The target is a DUF302 domain-containing protein from Spirosoma.

Target sequence: METQNLWPEFTIDKTKSPKAILKEQAGYLMKKTNNVLSAEVETVQAGNEQIIQHFYIVAPAINNYRYMLFSVRHKIIGYYPVTVVSGIEIFNEEDGDSFTLGIPMEAKNEEEFIKSLSTVFNDPDNTRIISSLLSQSLAE

Starting minibinder sequence: MTLNEELLEHARGVKARDPGISRRRMARHILLEALRYIPEPHIAAFVAYDVLKANEAEQRRASGQ

Predicted structure:
């Protein structure tokens, strides 16, 4: 005698998730670089109600070097607001190390999130890193 | 006591020593302290941002009393 199925019927949330948006951008990077670089989205749990997505640039030609370009944090339900962190270098004047702290960007909705991603992708420091990875990959 | 509560207490100390501290310099202090406990910089930045907002919120409540 088997126990009856206790699960209700479920509906799919039609709101586009931040991870779906990031995976689309990963695909565009691969296409734009003629697959010389790839990108990965890694999901980690950040407490009970939040998820962090790490976005990596991957250079297979240089031993699969992985560079974390930025990270986002969002709720598991409703997603927004989304917090975006990118370009962290800490400058320590005493030790001569460098670190630049950017105040995280907060996106209240999908439109603001897309604008935040555009800001990250067009940041000169980030474009310099991607260009360097491309150059090194093509020399292999 | 949670790490966020410890970091908030650190922020209170920084504010007490430098009452006119800018938001950017306060954020830097909190992030550097958070990095002592959280080796992943992007994770530490999320935590530091939460602590910064909590510090600002409690200062608004204190000034409204």
């Amino acid at each position: 005698m088997e126990t009856q199925n206790l699960w209700p019927e479920f509906t799919i949330d039609k709101t586009k998730s931040p991870k779906a948006i990031l995976k689309e951008q990963a695909g565009y990077l691969m296409k734009k670089t003629n697959n010389v670089l790839s990108a990965e989205v890694e999901t980690v749990q950040a407490g009970n109600e939040q998820i962090i997505q790490h976005f990596y640039i991957v250079a297979p030609a240089i031993n699969n070097y992985r560079y974390m370009l930025f990270s986002v944090r969002h709720k598991i339900i409703g997603y927004y607001p989304v917090t975006v962190v990118s370009g962290i270098e800490i400058f320590n004047e005493e030790d001569g190390d460098s670190f630049t702290l950017g105040i995280p960007m907060e996106a209240k909705n999908e439109e603001e999130f897309i604008k935040s991603l555009s800001t990250v992708f067009n940041d000169p420091d980030n474009t310099r890193i991607i260009s360097s990875l491309l150059s090194q990959s093509l020399a292999e | 006591m949670t790490l966020n509560e410890e970091l908030l207490e650190h922020a209170r100390g920084v504010k007490a020593r430098d009452p006119g501290i800018s938001r950017r310099r306060m954020a830097r202090h909190i992030l550097l302290e958070a990095l002592r406990y959280i080796p992943e910089p992007h994770i530490a930045a999320f935590v530091a941002y939460d602590v910064l907002k909590a510090n600002e919120a409690e200062q608004r409540r204190a000034s409204g009393q």

All structures and binding outcomes here are computed predictions, and none comes from an experiment.

Would the P41F/Y49M mutant bind the target better or worse than the starting design, the first reference?

Result: Worse, by prediction. In the binder's helix 3, Pro41 grazes target Ile88, while Tyr49 lies against target Thr83, Pro104 and Glu106. The mutant cannot be placed reliably, so its contacts are unknown. Either added bulk at 41 or the loss of the ring at 49 could be responsible.

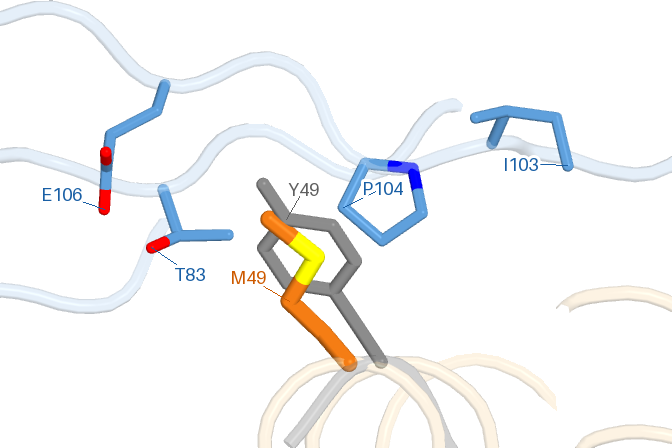
Y49M beside target Thr83, Ile103, Pro104 and Glu106, with the old side chain gray, the new one orange and target residues blue. Throughout, dashed lines are the polar contacts of just the one model drawn; only those that persist from model to model count as bonds in the text.

What is the predicted effect of E40Q/H42Y on binding?

Result: Improvement. In helix 3, Tyr42 keeps the histidine's contacts with target Met68, Phe70, Ser71 and Val85, and adds Ile88 and a hydrogen bond to the Leu69 backbone. Binder loop residue 40 makes no lasting contact in either form, so the longer, hydroxyl-bearing ring is the likelier cause, though it is not tested alone. This mutant becomes the reference.

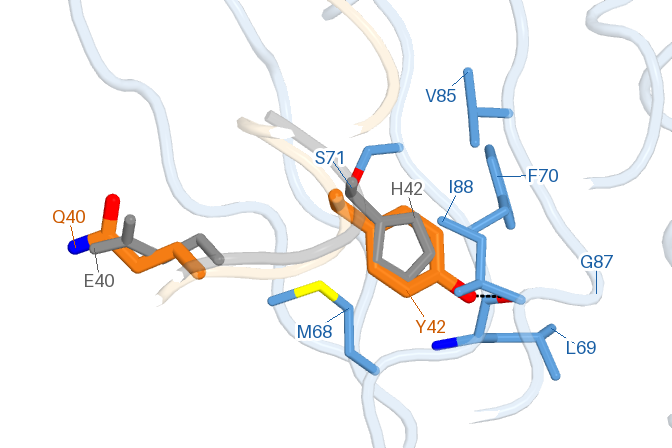
E40Q/H42Y with target Met68, Leu69, Phe70, Ser71, Val85 and Ile88.

Could R28K/Y42L boost the binder's affinity for the target?

Result: No, it is predicted to reduce binding. In the reference, Arg28 of helix 2 hydrogen-bonds to the backbone of target Phe99, and Tyr42 to that of target Leu69. Lysine is shorter than arginine, and leucine has neither ring nor hydroxyl. Those bonds may suffer, but the mutant yields no dependable arrangement to inspect.

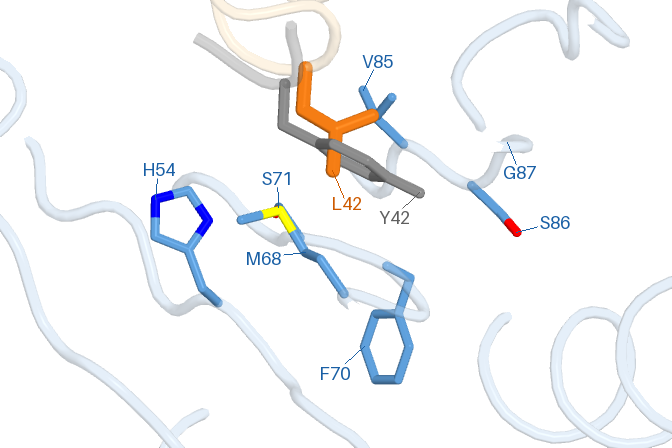
Y42L among target His54, Met68, Phe70, Ser71 and Val85.

Would A27F/A45S bind better or worse than the reference?

Result: Far better, in the prediction. Ala27 in helix 2 only brushes target Leu101 and Ile103, whereas Phe27 rests on Ile103 and Pro104. In helix 3, residue 45 moves from target Ile88 to Val85 on becoming serine. A large ring covering a hydrophobic loop plausibly explains the gain, though the edits are not separated. Both are carried forward.

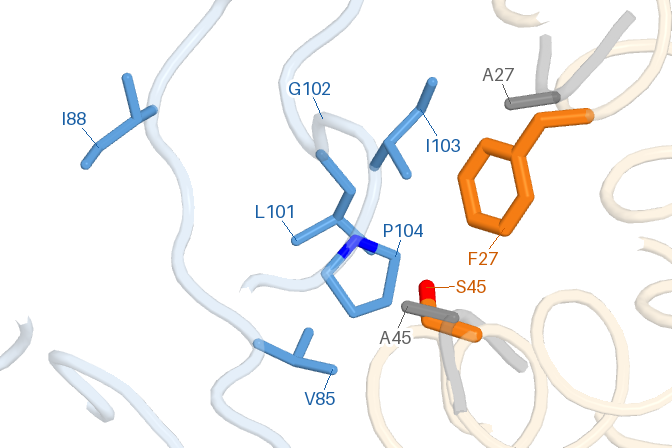
A27F/A45S with target Val85, Ile88, Leu101, Ile103 and Pro104.

What verdict describes the computed consequence of S22N/F46W?

Result: Decline, and a large one. Binder loop residue 22 has no stable target contact before or after. In helix 3, Trp46 meets the same target strand residues as Phe46: Ile52, Ser71, Val72, Arg73, Thr83 and Val85. However, binder Tyr42 loses a recently gained hydrogen bond to the target's Met68 backbone. The bigger ring may shift the helix, although the contacts explain little of so large a drop.

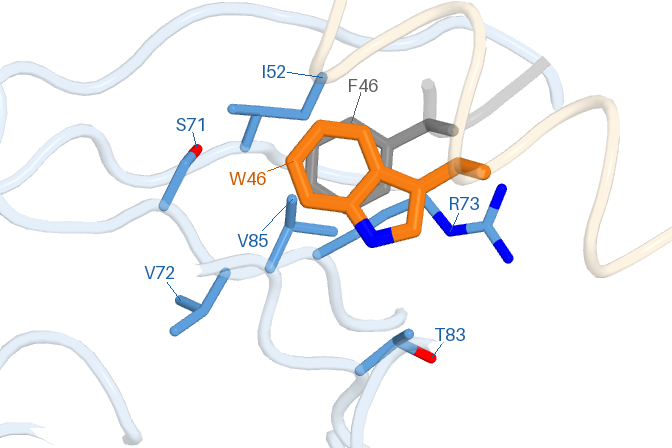
F46W against target Ile52, Ser71, Val72, Arg73, Thr83 and Val85.

Could R24E/Y49N strengthen binding?

Result: No, binding is expected to weaken. Binder Tyr49 spans target Thr83, Ile103, Pro104 and Glu106, while the smaller Asn49 touches Pro104 and hydrogen-bonds to Glu106. In helix 2, Glu24 settles against target Ile103, which Arg24 only skims. The new contacts apparently fail to make up for the lost ring, the reversed charge, or both.

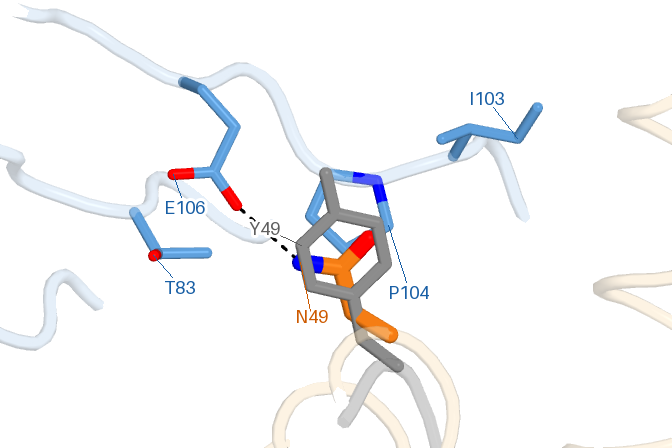
Y49N beside target Thr83, Ile103, Pro104 and Glu106.

Would the P39E/S45A mutant bind better or worse than the reference?

Result: Better, as modelled. Binder loop residue 39 holds no steady contact in either form, and residue 45 touches target Val85 as serine or alanine. Binder Lys53 also comes near the like-charged target Arg73. These contacts do not explain the gain, though alanine generally suits a helix and a nonpolar neighbour. Both edits enter the reference, restoring the original Ala45.

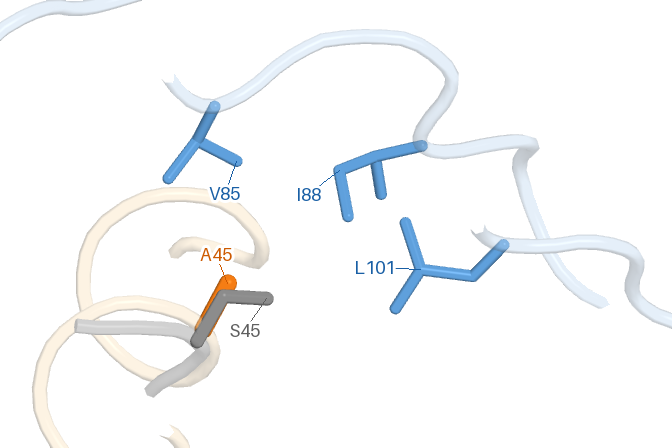
S45A near target Val85, Ile88 and Leu101.

How is binding predicted to respond to E9A/P41K?

Result: Decline, by a wide margin. Glu9 in helix 1 has no regular target partner, while binder Pro41 now rests on target Ile88. Lysine would put a flexible, charged chain by that hydrophobic residue and remove a proline suited to the start of helix 3. This remains a guess, since the mutant's position on the target is uncertain.

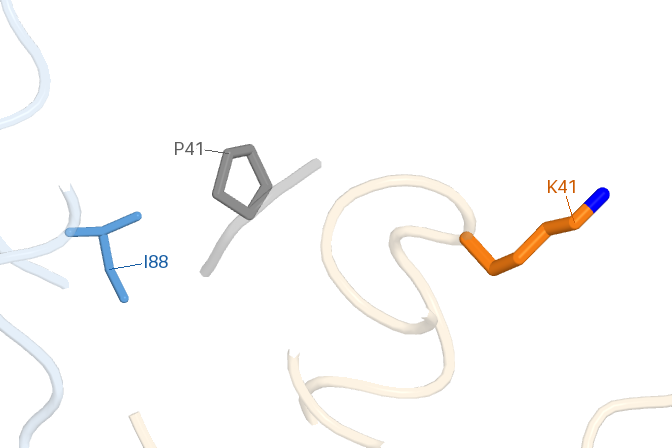
P41K near target Ile88, with the mutant laid onto the earlier design's pose.

Could R24H/R28E raise affinity for the target?

Result: No, predicted affinity falls. Both edits lie in helix 2. His24 preserves the arginine's hydrogen bond to the target's Leu101 backbone and its contact with Ile103. Glu28 gives up both packing and a backbone hydrogen bond at target Phe99, and scarcely reaches Leu101. That points toward position 28 without proving it.

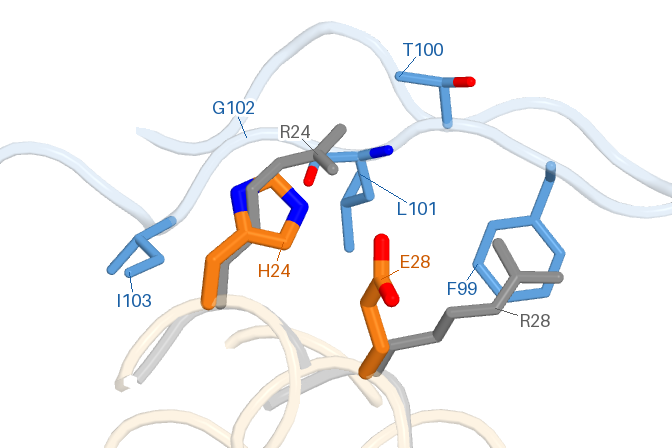
R24H/R28E along the target loop from Phe99 to Ile103.

Would R23Q/A45F bind more or less tightly than the reference?

Result: Neither; the prediction is about the same. Residue 23 in helix 2 touches target Ile103 either way. Binder Phe45 reaches beyond target Val85 to Gly87, Ile88, Phe91 and Leu101, but binder Phe27 and Leu31 lose Leu101, and Gln40 loses target Met68. The ring seems to trade existing contacts for new ones, and the reference stays unchanged.

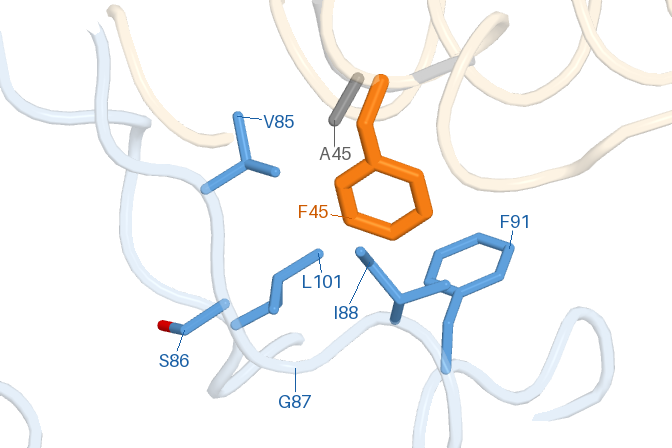
A45F among target Val85, Gly87, Ile88, Phe91 and Leu101.

What verdict sums up the modelled effect of L3F/Y42Q?

Result: Decline. Binder Tyr42 hydrogen-bonds to the backbone of target Met68 and Leu69 and nestles among Met68, Phe70, Ser71, Val85 and Ile88. Gln42 retains only the packing with Met68 and Ser71. Residue 3 in helix 1 stays out of the interface, suggesting that a flexible amide is a poor substitute for the tyrosine ring.

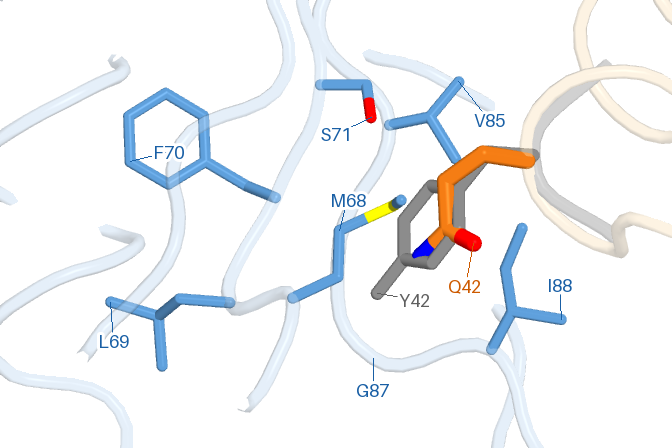
Y42Q with target Met68, Leu69, Phe70, Ser71, Val85 and Ile88.

Could F27G/Y42I tighten the binder's hold on the target?

Result: No, it is expected to loosen it greatly. Binder Phe27 covers target Leu101, Ile103 and Pro104, and glycine keeps none of this. Binder Ile42 touches only target Met68 and lacks the tyrosine's hydrogen bonds. Helices 2 and 3 probably each lose an anchor, and glycine may also make helix 2 less stable.

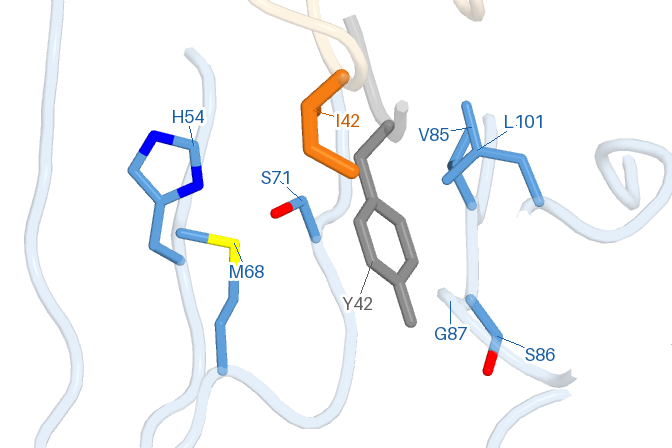
Y42I with target His54, Met68, Ser71, Val85 and Leu101.

Would Y42H/A45S bind better or worse than the reference?

Result: Worse, according to the prediction. Binder His42 lies against the same target residues as tyrosine but makes no hydrogen bonds to the Met68 and Leu69 backbone. Ser45 keeps target Val85, while binder Phe27 slips off target Leu101. The missing bonds are a plausible cause, but serine may contribute too.

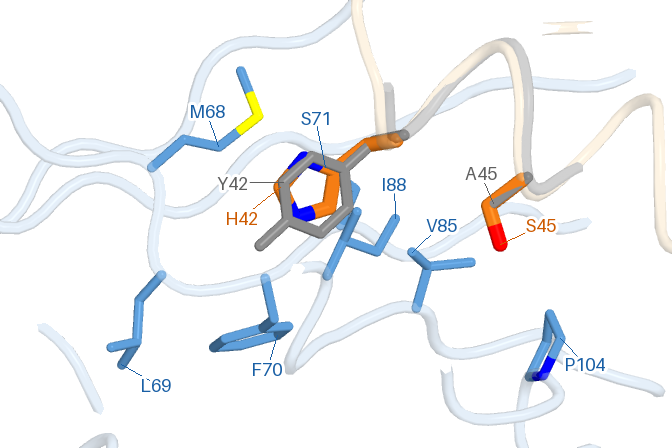
Y42H/A45S with target Met68, Leu69, Phe70, Ser71, Val85 and Ile88.

What is the expected consequence of R24Q/Q40I?

Result: Decline. Binder Gln24 still touches target Ile103 but lacks the arginine's hydrogen bond to the Leu101 backbone. In the binder loop, Ile40 loses the contact that Gln40 makes with target Met68, and nearby Tyr42 loses its bond to that residue's backbone. Gln40 may therefore help seat the tyrosine, though either edit could carry the cost.

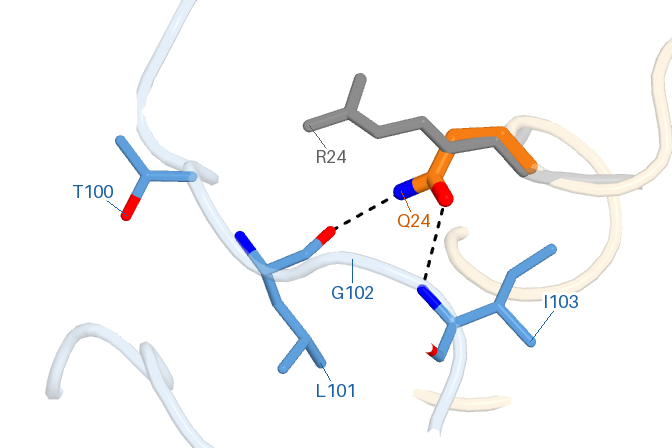
R24Q beside target Thr100, Leu101, Gly102 and Ile103.

Could the F27A/Y42H mutant have higher affinity?

Result: No, its computed affinity is far lower. Binder Ala27 merely grazes target Leu101, where phenylalanine also covers Ile103 and Pro104. Binder His42 again keeps the packing without the hydrogen bonds. The drop is larger than with Y42H/A45S, which suggests that the ring at 27 matters in itself.

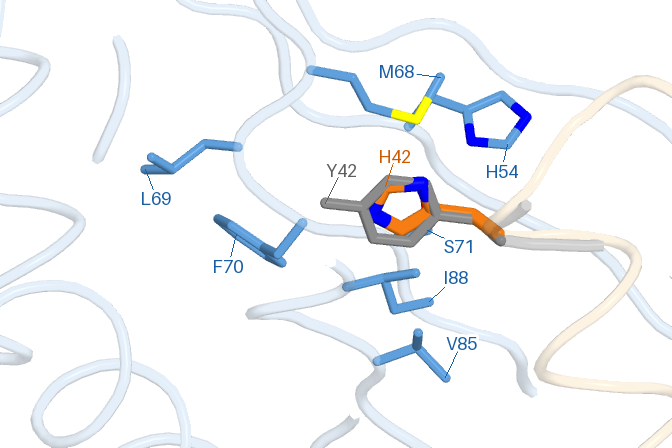
Y42H among target His54, Met68, Leu69, Phe70, Ser71, Val85 and Ile88.

Would R24K/Q40M bind the target better or worse than the reference?

Result: Worse, as computed. Binder Lys24 keeps the positive charge and the contact with target Ile103, but not the bond to the Leu101 backbone. Met40 does not stay on target Met68, and binder Tyr42 again loses its bond there, despite added packing on Leu69. The resemblance to R24Q/Q40I suggests that these backbone bonds matter, without separating the two positions.

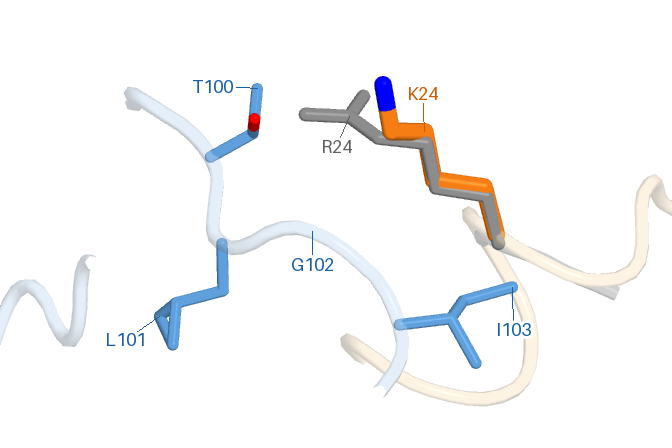
R24K beside target Thr100, Leu101, Gly102 and Ile103.

Which word describes the predicted effect of L31E/L35V?

Result: Decline. Leu31 in helix 2 lies against target Phe99 and Leu101, whereas Glu31 hardly reaches Leu101. Residue 35, a turn further along, has no persistent contact either way. Binder Pro41 and Tyr42 also lose target Ile88. A charged carboxylate probably fits poorly against this hydrophobic patch.

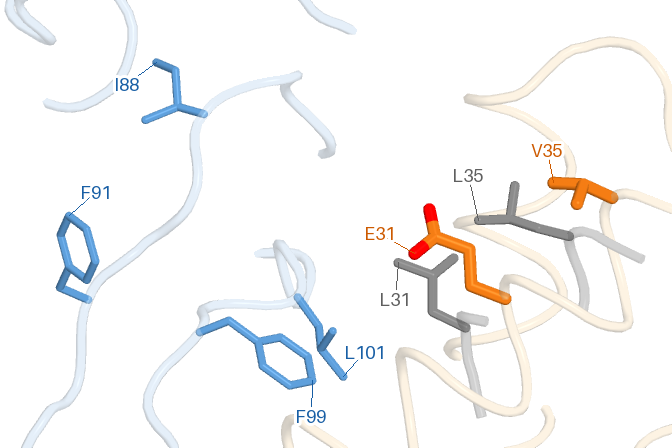
L31E/L35V with target Ile88, Phe91, Phe99 and Leu101.

Could D50Q/K53Y boost binding?

Result: No, it is predicted to reduce binding sharply. In helix 3, Asp50 forms a salt bridge with target Arg73, and Lys53 with target Glu106. Neither neutral replacement keeps a stable contact, and the binder sits differently on the target. The paired charges likely help position the helix, even though Lys53 lies near the positive Arg73.

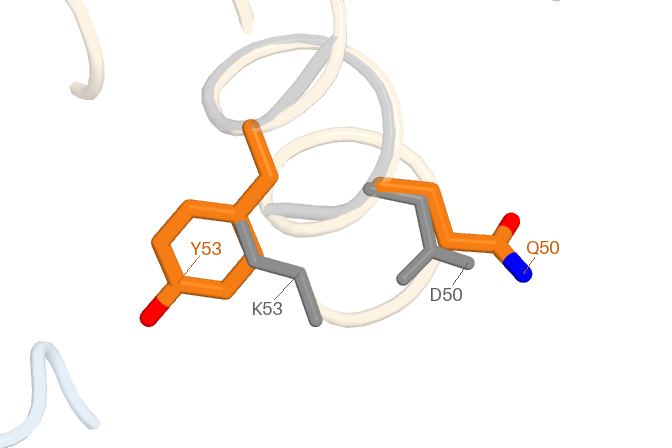
D50Q/K53Y with the old binder laid onto the new pose and no target residue near enough to draw.

Would the F27E/R28V mutant bind better or worse than the reference?

Result: Far worse, by prediction. Binder Glu27 keeps target Pro104 but loses Leu101 and Ile103. Val28 touches target Leu101 in place of the arginine's packing and hydrogen bond at Phe99. Binder Arg23 and Tyr49 also lose target Ile103. Together, the edits appear to undo much of the hold on this largely hydrophobic loop.

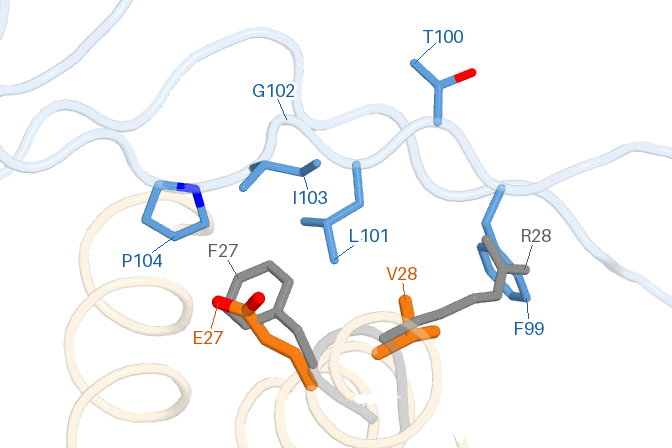
F27E/R28V along the target loop from Phe99 to Pro104.

Which design is best overall?

It is the reference established by P39E/S45A. It differs from the start by A27F/P39E/E40Q/H42Y and is predicted to bind far better, with a confidently modelled interface.

Final sequence: MTLNEELLEHARGVKARDPGISRRRMFRHILLEALRYIEQPYIAAFVAYDVLKANEAEQRRASGQ

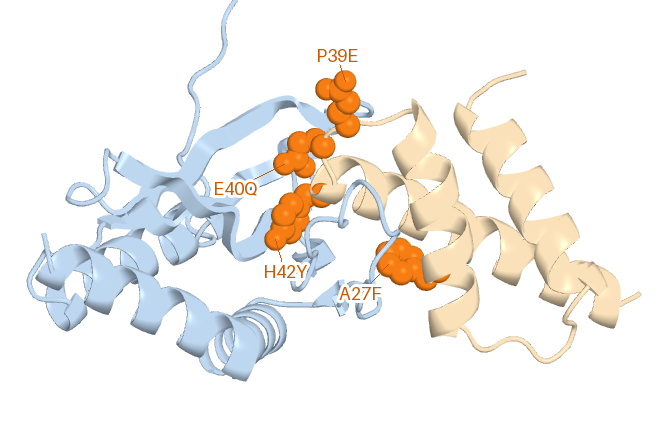
The whole final complex, with the target pale blue, the binder pale orange and the side chains that differ from the start as orange spheres.

What does this target want from a binder?

The predictions favor aromatic and nonpolar side chains on helices 2 and 3, supported by hydrogen bonds to the target's backbone and by salt bridges. Because the edits come in pairs, each position's role is an inference.

On helix 3, they favor tyrosine at 42, whose ring lies on the target's strands and which bonds to the Met68 and Leu69 backbone. They also favor phenylalanine at 46, tyrosine at 49 beside target Pro104, and Asp50 and Lys53 opposite target Arg73 and Glu106. Alanine suffices at 45, and phenylalanine appears tolerated. Where the helix begins, Gln40 and Pro41 meet target Met68 and Ile88.

On helix 2, they favor hydrophobic Phe27 and Leu31 against the target loop from Phe99 to Pro104, with Arg24 and Arg28 bonding to its backbone.

The mutants with weaker predicted binding suggest what to avoid: small or acidic residues at 27, an acid at 31, tryptophan at 46, nonaromatic residues at 49, neutralizing 50 and 53 together, and replacing Arg24, Arg28, Gln40, Pro41 or Tyr42.